The target was a double zinc ribbon domain-containing protein from Tumebacillus, possibly just one domain of it. The site ran from its hydrophobic N-terminus, along a short helix and the loop after it, to a helix further down the chain.

Target sequence: MLNLLFPRPLHCLLCRQNFTHTTEEAVCALCLAQVQASAPPLCRSCGKHSPGRSVCYDCRRREESFFLKACSYGPYHGRLRELILALKKDRRTEVLPILTGYLADVWAGQLADRDIALLVPVPISEEKRRERGFNQAGLLARELGRAVRVDVCEALKWLGKRRAQIARDRQQRLEGMEGELGLTEFSMEVAGKVVCLLDDVYTTGATANACAKKLHEAGARAVYVLTVAR

Starting minibinder (81 residues): SEEDAKELLDFAAELYKAVKLLREKYESLSKPAGFPGYAALKYMEAYKEQAKKVYEFAKEKGFSKETVDALKKYVDEMEKQ

This is the structural model for those sequences.
């Protein structure tokens, strides 16, 4: 009988249970409800749960910070991690509306009043772009940009391993940074503007900080960081 | 048939449980964190629309008044969420 109303059941991407829903829904209510947001109080610098400290230990250890604030929806764990991997590893773009909703939530709560004029995705290498067919940070930036009416600028690129011979610090090595960052021909759009760097996951902040440094070299007035998880 | 009516009512009951689950999670986690809950709200609206489709289908196909009224009750209860 339900087959007359709904052409076929959809499998939840996470638990693999059938649920009767529109073709636009990839994840069942139970799995969606299991996604955890970061609990207050939050570190003012990186946005992780930071009880008893307004700035967490890792952020206080950073000698230079080129971004004003990093914000995220929740910890890189459980169902949130599975959603990110579904996009990143399995090319399941059906999760984009869910992840965009999380980014829009963080934006509305923490970034909407910061006069941000551009979203700048963290770049991927040409090897990974060819392998995956897309930059997941770029997809998220375009979806969010439509939702919050902010332009996207692909201002950054990786210059490759041959230019990153020396000078990577410990945190950059821990994040597995693949080379030196450079500016694209589009980076001129950054000058004089407040920009928001976008990525899927914030780990130590070394990538975000290196990107923010490059954006300041392009003339950014201020840099914020937004990720789905940390 | 009674089996068809049960199938529609069971589905409406599952949609209602899903809406309540998402509402409770939003109130307990997302709202205290200051997040508007856009993802949860979108899913809740989709489930409400599906319940309305089931109700209208039951009316159109001439299911019993008892079945149609029970489905309407689910739709109305979901709208309160």
């Amino acid at each position: 009988m339900l087959n007359l109303l709904f052409p076929r059941p959809l499998h939840c991407l996470l638990c693999r249970q059938n649920f009767t829903h529109t073709t636009e829904e990839a994840v069942c209510a139970l799995c969606l409800a299991q996604v955890q947001a970061s609990a207050p109080p939050l570190c003012r610098s990186c946005g992780k749960h930071s009880p008893g400290r307004s700035v967490c230990y890792d952020c206080r250890r950073r000698e230079e910070s080129f971004f004003l604030k990093a914000c995220s929806y929740g910890p890189y764990h459980g169902r949130l991690r599975e959603l990110i991997l579904a996009l990143k590893k399995d090319r399941r773009t059906e999760v984009l509306p869910i992840l965009t909703g999380y980014l829009a939530d963080v934006w509305a709560g923490q970034l909407a009043d910061r006069d941000i004029a551009l979203l700048v995705p963290v770049p991927i290498s040409e090897e990974k772009r060819r392998e995956r067919g897309f930059n997941q940070a770029g997809l998220l930036a375009r979806e969010l940009g439509r939702a919050v009416r902010v332009d996207v600028c692909e201002a950054l690129k990786w210059l490759g391993k041959r230019r990153a011979q020396i000078a990577r610090d410990r945190q950059q090595r821990l994040e597995g940074m693949e080379g030196e960052l450079g500016l694209t021909e589009f980076s001129m759009e950054v000058a004089g503007k407040v920009v928001c760097l976008l990525d899927d996951v914030y780990t130590t902040g070394a990538t975000a900080n290196a990107c923010a440094k490059k954006l300041h070299e392009a003339g950014a007035r201020a840099v914020y960081v937004l990720t789905v998880a940390r | 048939s009674e089996e068809d009516a049960k199938e529609l009512l069971d589905f409406a009951a599952e949609l209602y449980k899903a809406v309540k689950l998402l509402r409770e999670k939003y109130e307990s986690l997302s709202k205290p964190a200051g997040f508007p809950g856009y993802a949860a709200l979108k899913y809740m609206e989709a489930y409400k629309e599906q319940a309305k489709k089931v109700y209208e289908f039951a009316k159109e196909k001439g299911f019993s008044k008892e079945t149609v009224d029970a489905l309407k009750k689910y739709v109305d209860e979901m709208e309160k969420q």

The binder met this site with its first two helices and the loop between them. All structures and outcomes here were computed rather than measured, so read every effect on binding as a prediction.

Trial 1, L21→K, scored below the starting design. The leucine, in the binder's first helix, had rested against target A33, and with lysine the binder could not be placed reliably. A charged side chain was probably a poor partner for alanine's methyl group.

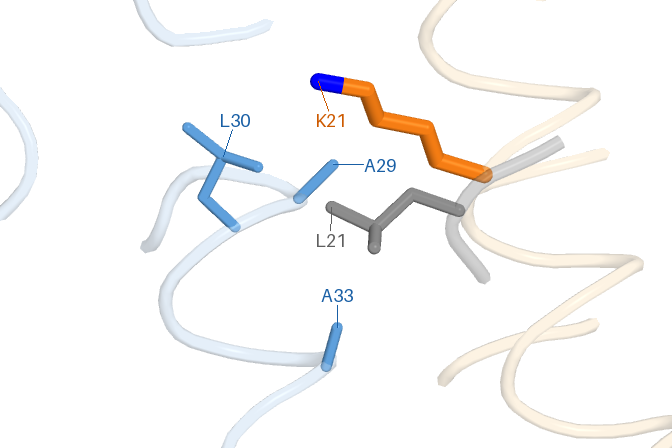
L21→K beside target A29, L30 and A33, with the old side chain gray, the new one orange and target residues blue. The close-ups each come from a single predicted structure, whose polar contacts are dashed; the text counts only contacts that most of the models share.

With L21→Y in trial 2, the modelled interface deteriorated. The binding position was again uncertain. Tyrosine is uncharged, but its rigid, hydroxyl-tipped ring may have fitted target A33 less well than leucine.

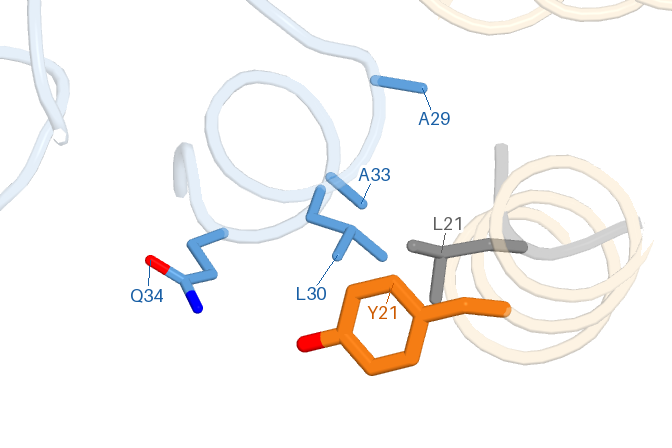
L21→Y with target A29, L30, A33 and Q34.

Trial 3 combined G34→N + Q50→Y and scored below the current lead, still the starting design. The loop glycine had grazed target G109, while the second-helix glutamine lay against target F6. No dependable arrangement emerged, and either lost loop flexibility or added bulk could have been responsible.

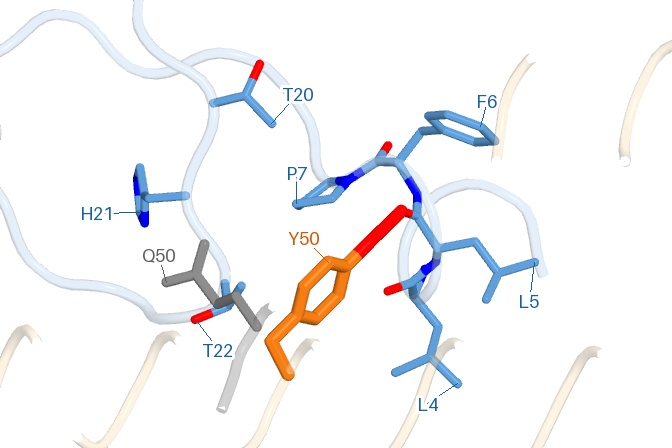
Q50→Y near target L4 to P7 and T20 to T22.

Y43→Q, in trial 4, left the modelled interface about as good as before. This second-helix tyrosine had contacted target E25, L32 and I98, whereas glutamine only brushed L32. The ring apparently contributed less than its contacts suggested, though the current lead kept it.

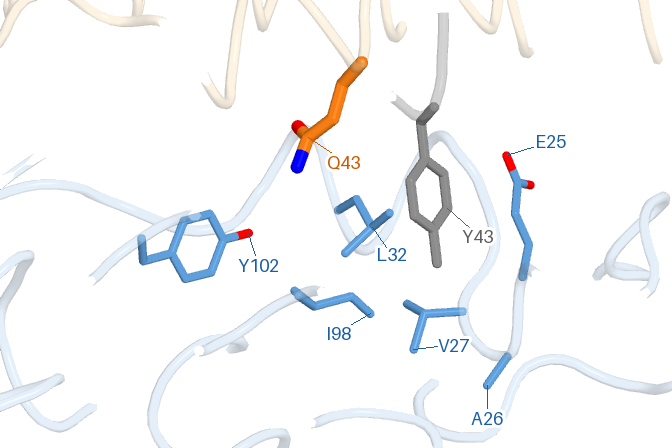
Y43→Q among target E25, A26, V27, L32, I98 and Y102.

Trial 5 tested L21→Q, which scored below the current lead and gave no trustworthy placement. Glutamine is neutral and near leucine in size, so the failure suggested that target A33 favored a nonpolar neighbor.

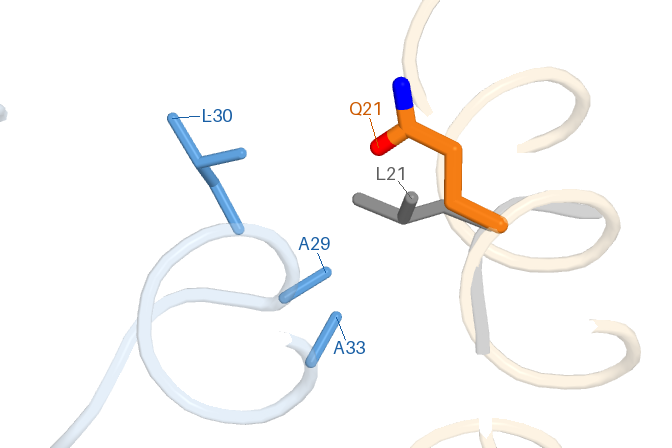
L21→Q laid onto the earlier design's pose, by target A29, L30 and A33.

In trial 6, L8→A + Q50→S scored level with the current lead and was not kept. In the first helix, alanine retained leucine's contact with target M1 but lost L2. Serine still reached target F6 and added T22. Binder Y47 also picked up target T22, while binder E7 lost a hydrogen bond to the target L2 backbone. Gains and losses may have cancelled.

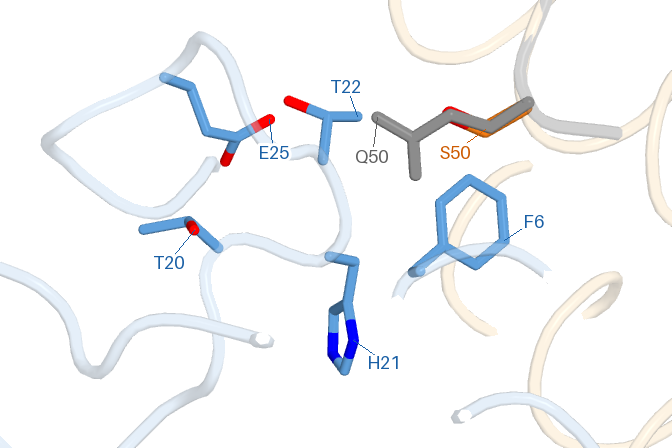
Q50→S with target F6, T20, H21, T22 and E25.

The modelled interface deteriorated sharply in trial 7, with A39→T + Y47→D. Both positions lay in the second helix. The alanine had touched target Y102, and the tyrosine had covered target A29 and hydrogen bonded to its backbone. The variant had no well-defined binding position, and this trial alone could not separate the two replacements.

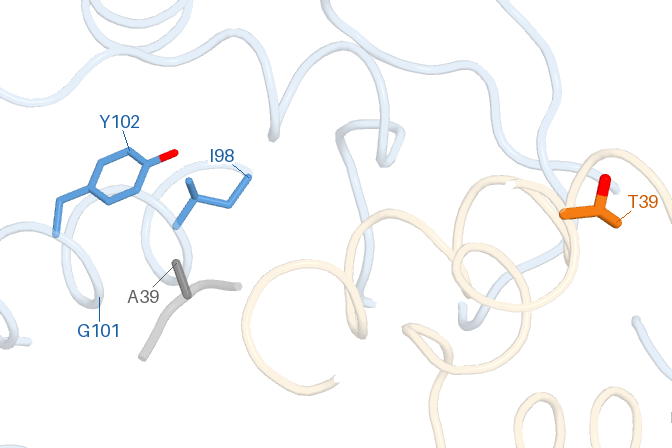
A39→T laid onto the earlier design's pose, near target I98, G101 and Y102.

Trial 8 took A39→T alone, and it scored above the current lead and replaced it. Threonine preserved the contact with target Y102 and hydrogen bonded to the target G101 backbone. It also bonded to target D105 through both side chain and backbone, while binder G37 gave up its bond to that aspartate. A small side chain with both a methyl and a hydroxyl seemed to suit this mixed surface. The result also implicated Y47→D in the previous trial, perhaps because it brought a charge up against target A29.

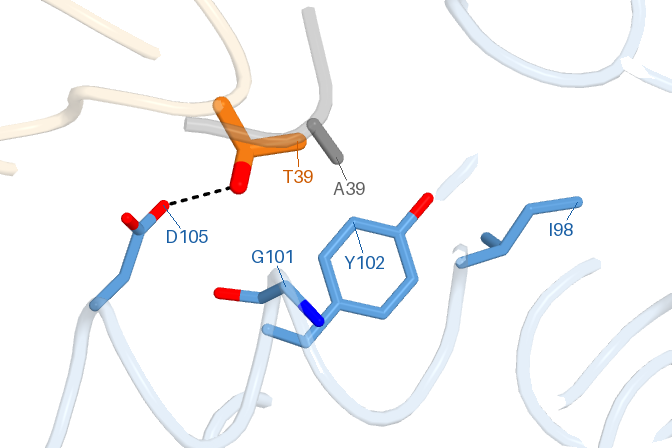
A39→T with target I98, G101, Y102 and D105.

In trial 9, S28→Y improved the modelled interface and was carried forward. Serine, late in the first helix, had only just reached target P40. Tyrosine lay against both target A39 and P40, although binder P32 lost its contact with that proline. The broad ring probably covered this nonpolar stretch of loop better.

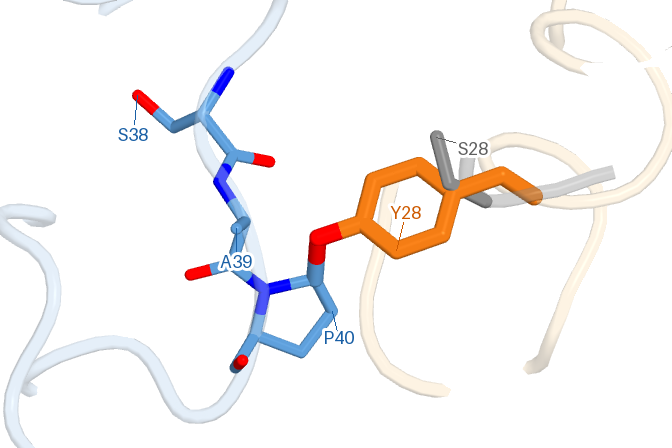
S28→Y beside target S38, A39 and P40.

E14→D made no real difference in trial 10 and was left behind. Both acids touched target L30 from the first helix, and binder K31 gained a contact with target P40. Side-chain length seemed to matter little here.

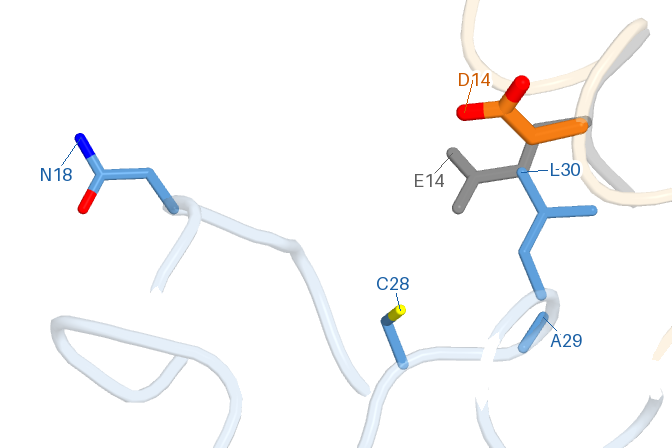
E14→D with target N18, C28, A29 and L30.

Trial 11, E14→L, also scored about even with the current lead, so glutamate stayed. Leucine might have been expected to pair well with target L30, but it only skimmed that residue and A29. The extra hydrophobicity brought no predicted benefit.

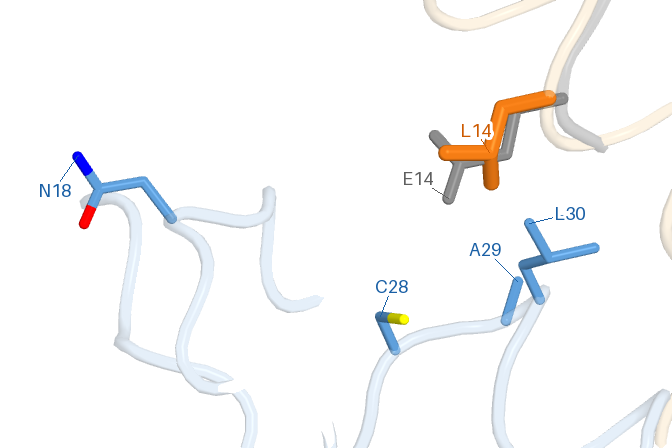
E14→L with target N18, C28, A29 and L30.

Trial 12 paired E14→L + L21→N and scored far below the current lead. Leucine 14 again made only glancing contact with target A29 and L30, and asparagine hardly reached target A33. Since E14→L alone had been neutral, the short, polar asparagine was the likely cause.

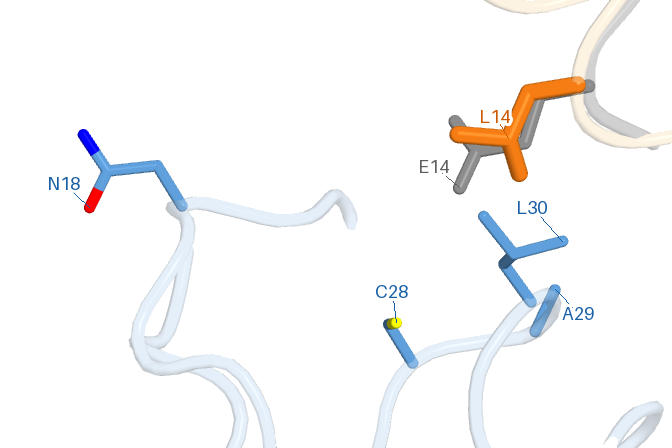
E14→L from the double replacement, near target N18, C28, A29 and L30.

With F35→L in trial 13, the modelled interface deteriorated. The loop phenylalanine had spanned target Y73, D105 and V106, but leucine reached only V106. New contacts nearby, including a backbone hydrogen bond from binder A33 to target Q110, did not compensate. The spot appeared to favor a broad aromatic ring.

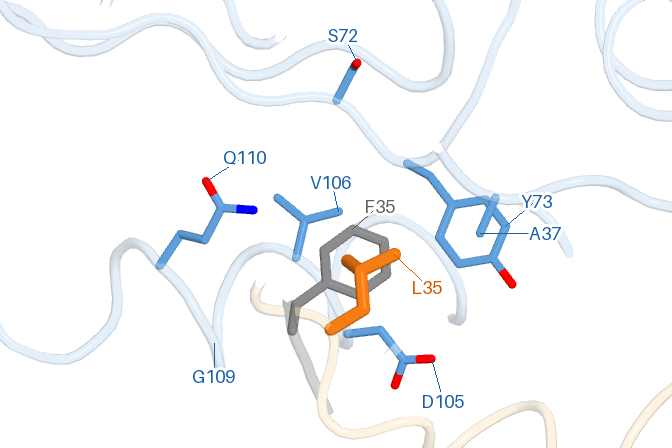
F35→L among target A37, S72, Y73, D105, V106, G109 and Q110.

L22→F scored below the current lead in trial 14. The first-helix leucine had touched target A33. Phenylalanine added target L32, and binder K25 gained a hydrogen bond to that residue's backbone. These extra contacts did not explain the decline.

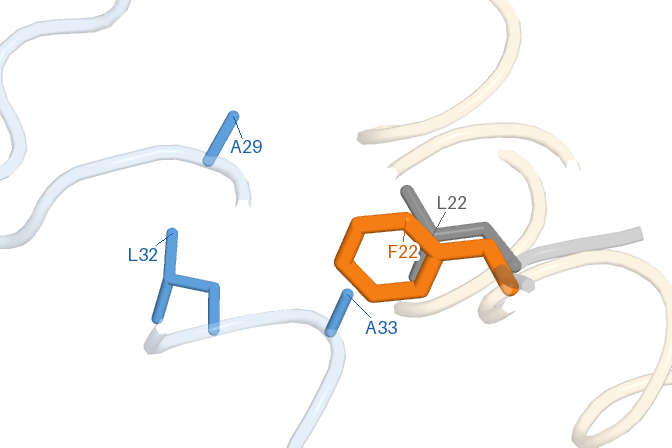
L22→F with target A29, L32 and A33.

Trial 15, Y28→V, left the modelled interface essentially unchanged, and tyrosine was retained. Valine held on to target A39 but lost P40. That suggested the earlier gain over serine came from nonpolar contact around target A39, with no strict need for a ring.

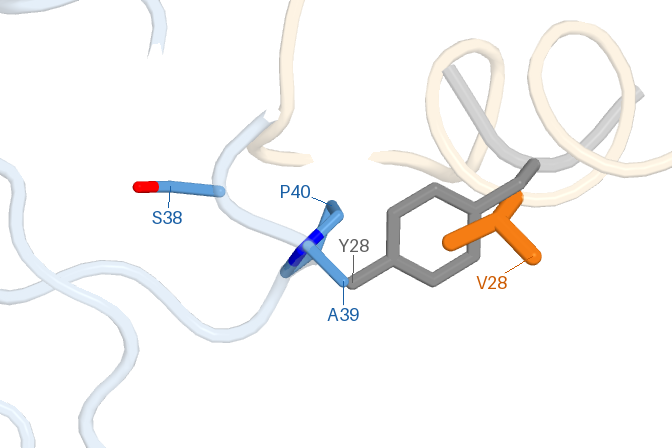
Y28→V beside target S38, A39 and P40.

In trial 16, L22→Q + Y47→A scored above the current lead and took its place. Glutamine kept leucine's contact with target A33 and added a hydrogen bond to the target L32 backbone. Alanine barely reached target A29, where tyrosine had contacted both T23 and A29. Binder K25 also bonded to the L32 backbone, and binder K25 and Y28 settled against target A37. Meanwhile, binder Q50 and V54 lost target F6, and binder T39 lost its bond to target G101.

The amide may have satisfied an exposed backbone group, or removing the ring may have let the binder reseat, but neither replacement was tested alone. Because alanine was tolerated at position 47, the trouble with aspartate looked more like its charge than the missing ring.

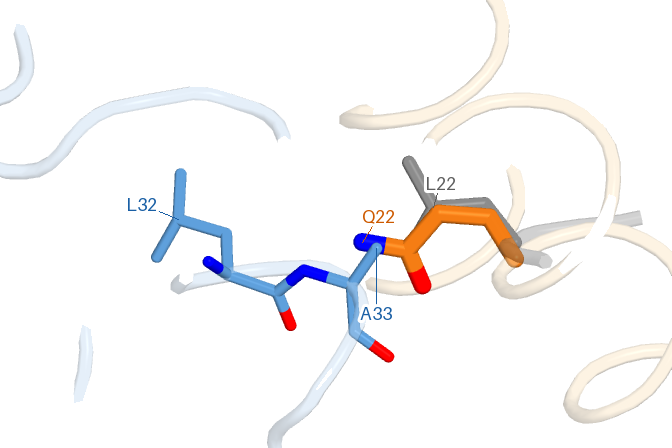
L22→Q with target L32 and A33.

Trial 17 was K25→M, and the modelled interface deteriorated badly. From the first helix, lysine had hydrogen bonded to the backbones of target L32, A33 and V35 while lying against A37. With methionine, the binder's placement became uncertain. Methionine has similar reach but no amino group, so it probably left the carbonyls at the end of this target helix without their partner.

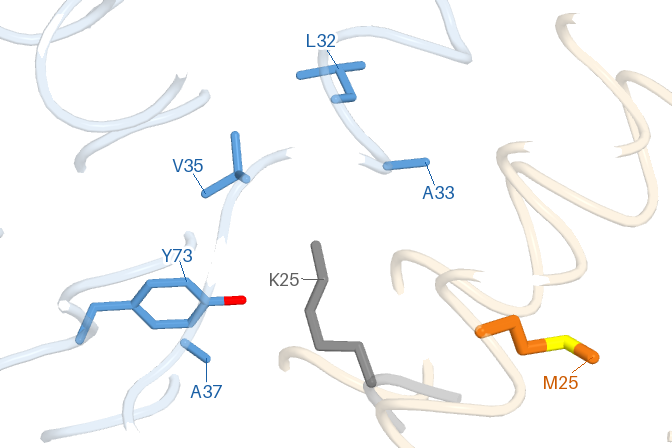
K25→M laid onto the earlier design's pose, by target L32, A33, V35, A37 and Y73.

F35→V + F57→V, in trial 18, scored below the current lead. Valine 35 still touched target Y73, D105 and V106, while valine 57, in the second helix, kept target L5 but lost M1. Binder G34 lost its backbone bond to target Q110, and binder T39 lost some close contact with target G101 and D105 despite regaining its G101 hydrogen bond. Smaller side chains probably covered less surface, consistent with F35→L, but the blame could not be divided.

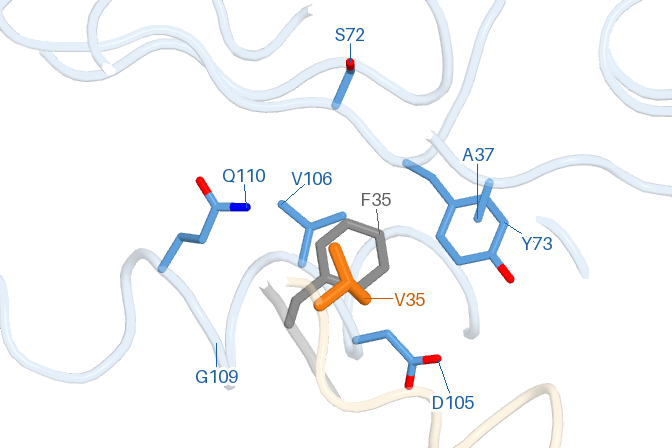
F35→V among target A37, S72, Y73, D105, V106, G109 and Q110.

The best design overall came from trial 16 and carried L22→Q + S28→Y + A39→T + Y47→A. It scored far above the starting design, with a confidently modelled interface.

Final sequence: SEEDAKELLDFAAELYKAVKLQREKYEYLSKPAGFPGYTALKYMEAAKEQAKKVYEFAKEKGFSKETVDALKKYVDEMEKQ

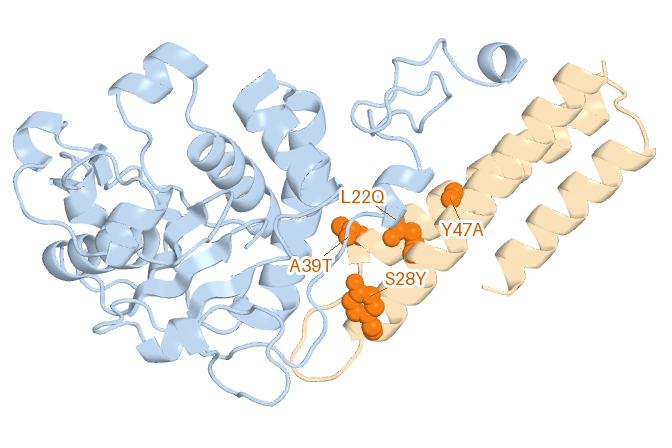
The final complex, with the target pale blue, the binder pale orange and side chains that differ from the start as orange spheres.

For this target, the predictions favored leucine at binder position 21 against target A33, and lysine at 25 to bond with the backbone of target L32, A33 and V35. They also favored phenylalanine at 35 across target Y73, D105 and V106, threonine at 39 to bond with target D105, and tyrosine or valine at 28 over target A39. Glutamine at 22 and alanine at 47 were supported only as a pair. Binder E7, L8, F11 and F57 covered the target's N-terminus, though none was tested alone, and positions 14 and 43 tolerated the replacements tried.

The predictions argued against polar, charged or bulky aromatic residues at 21, phenylalanine at 22, losing the amino group at 25, shrinking the ring at 35 and, by inference, aspartate at 47.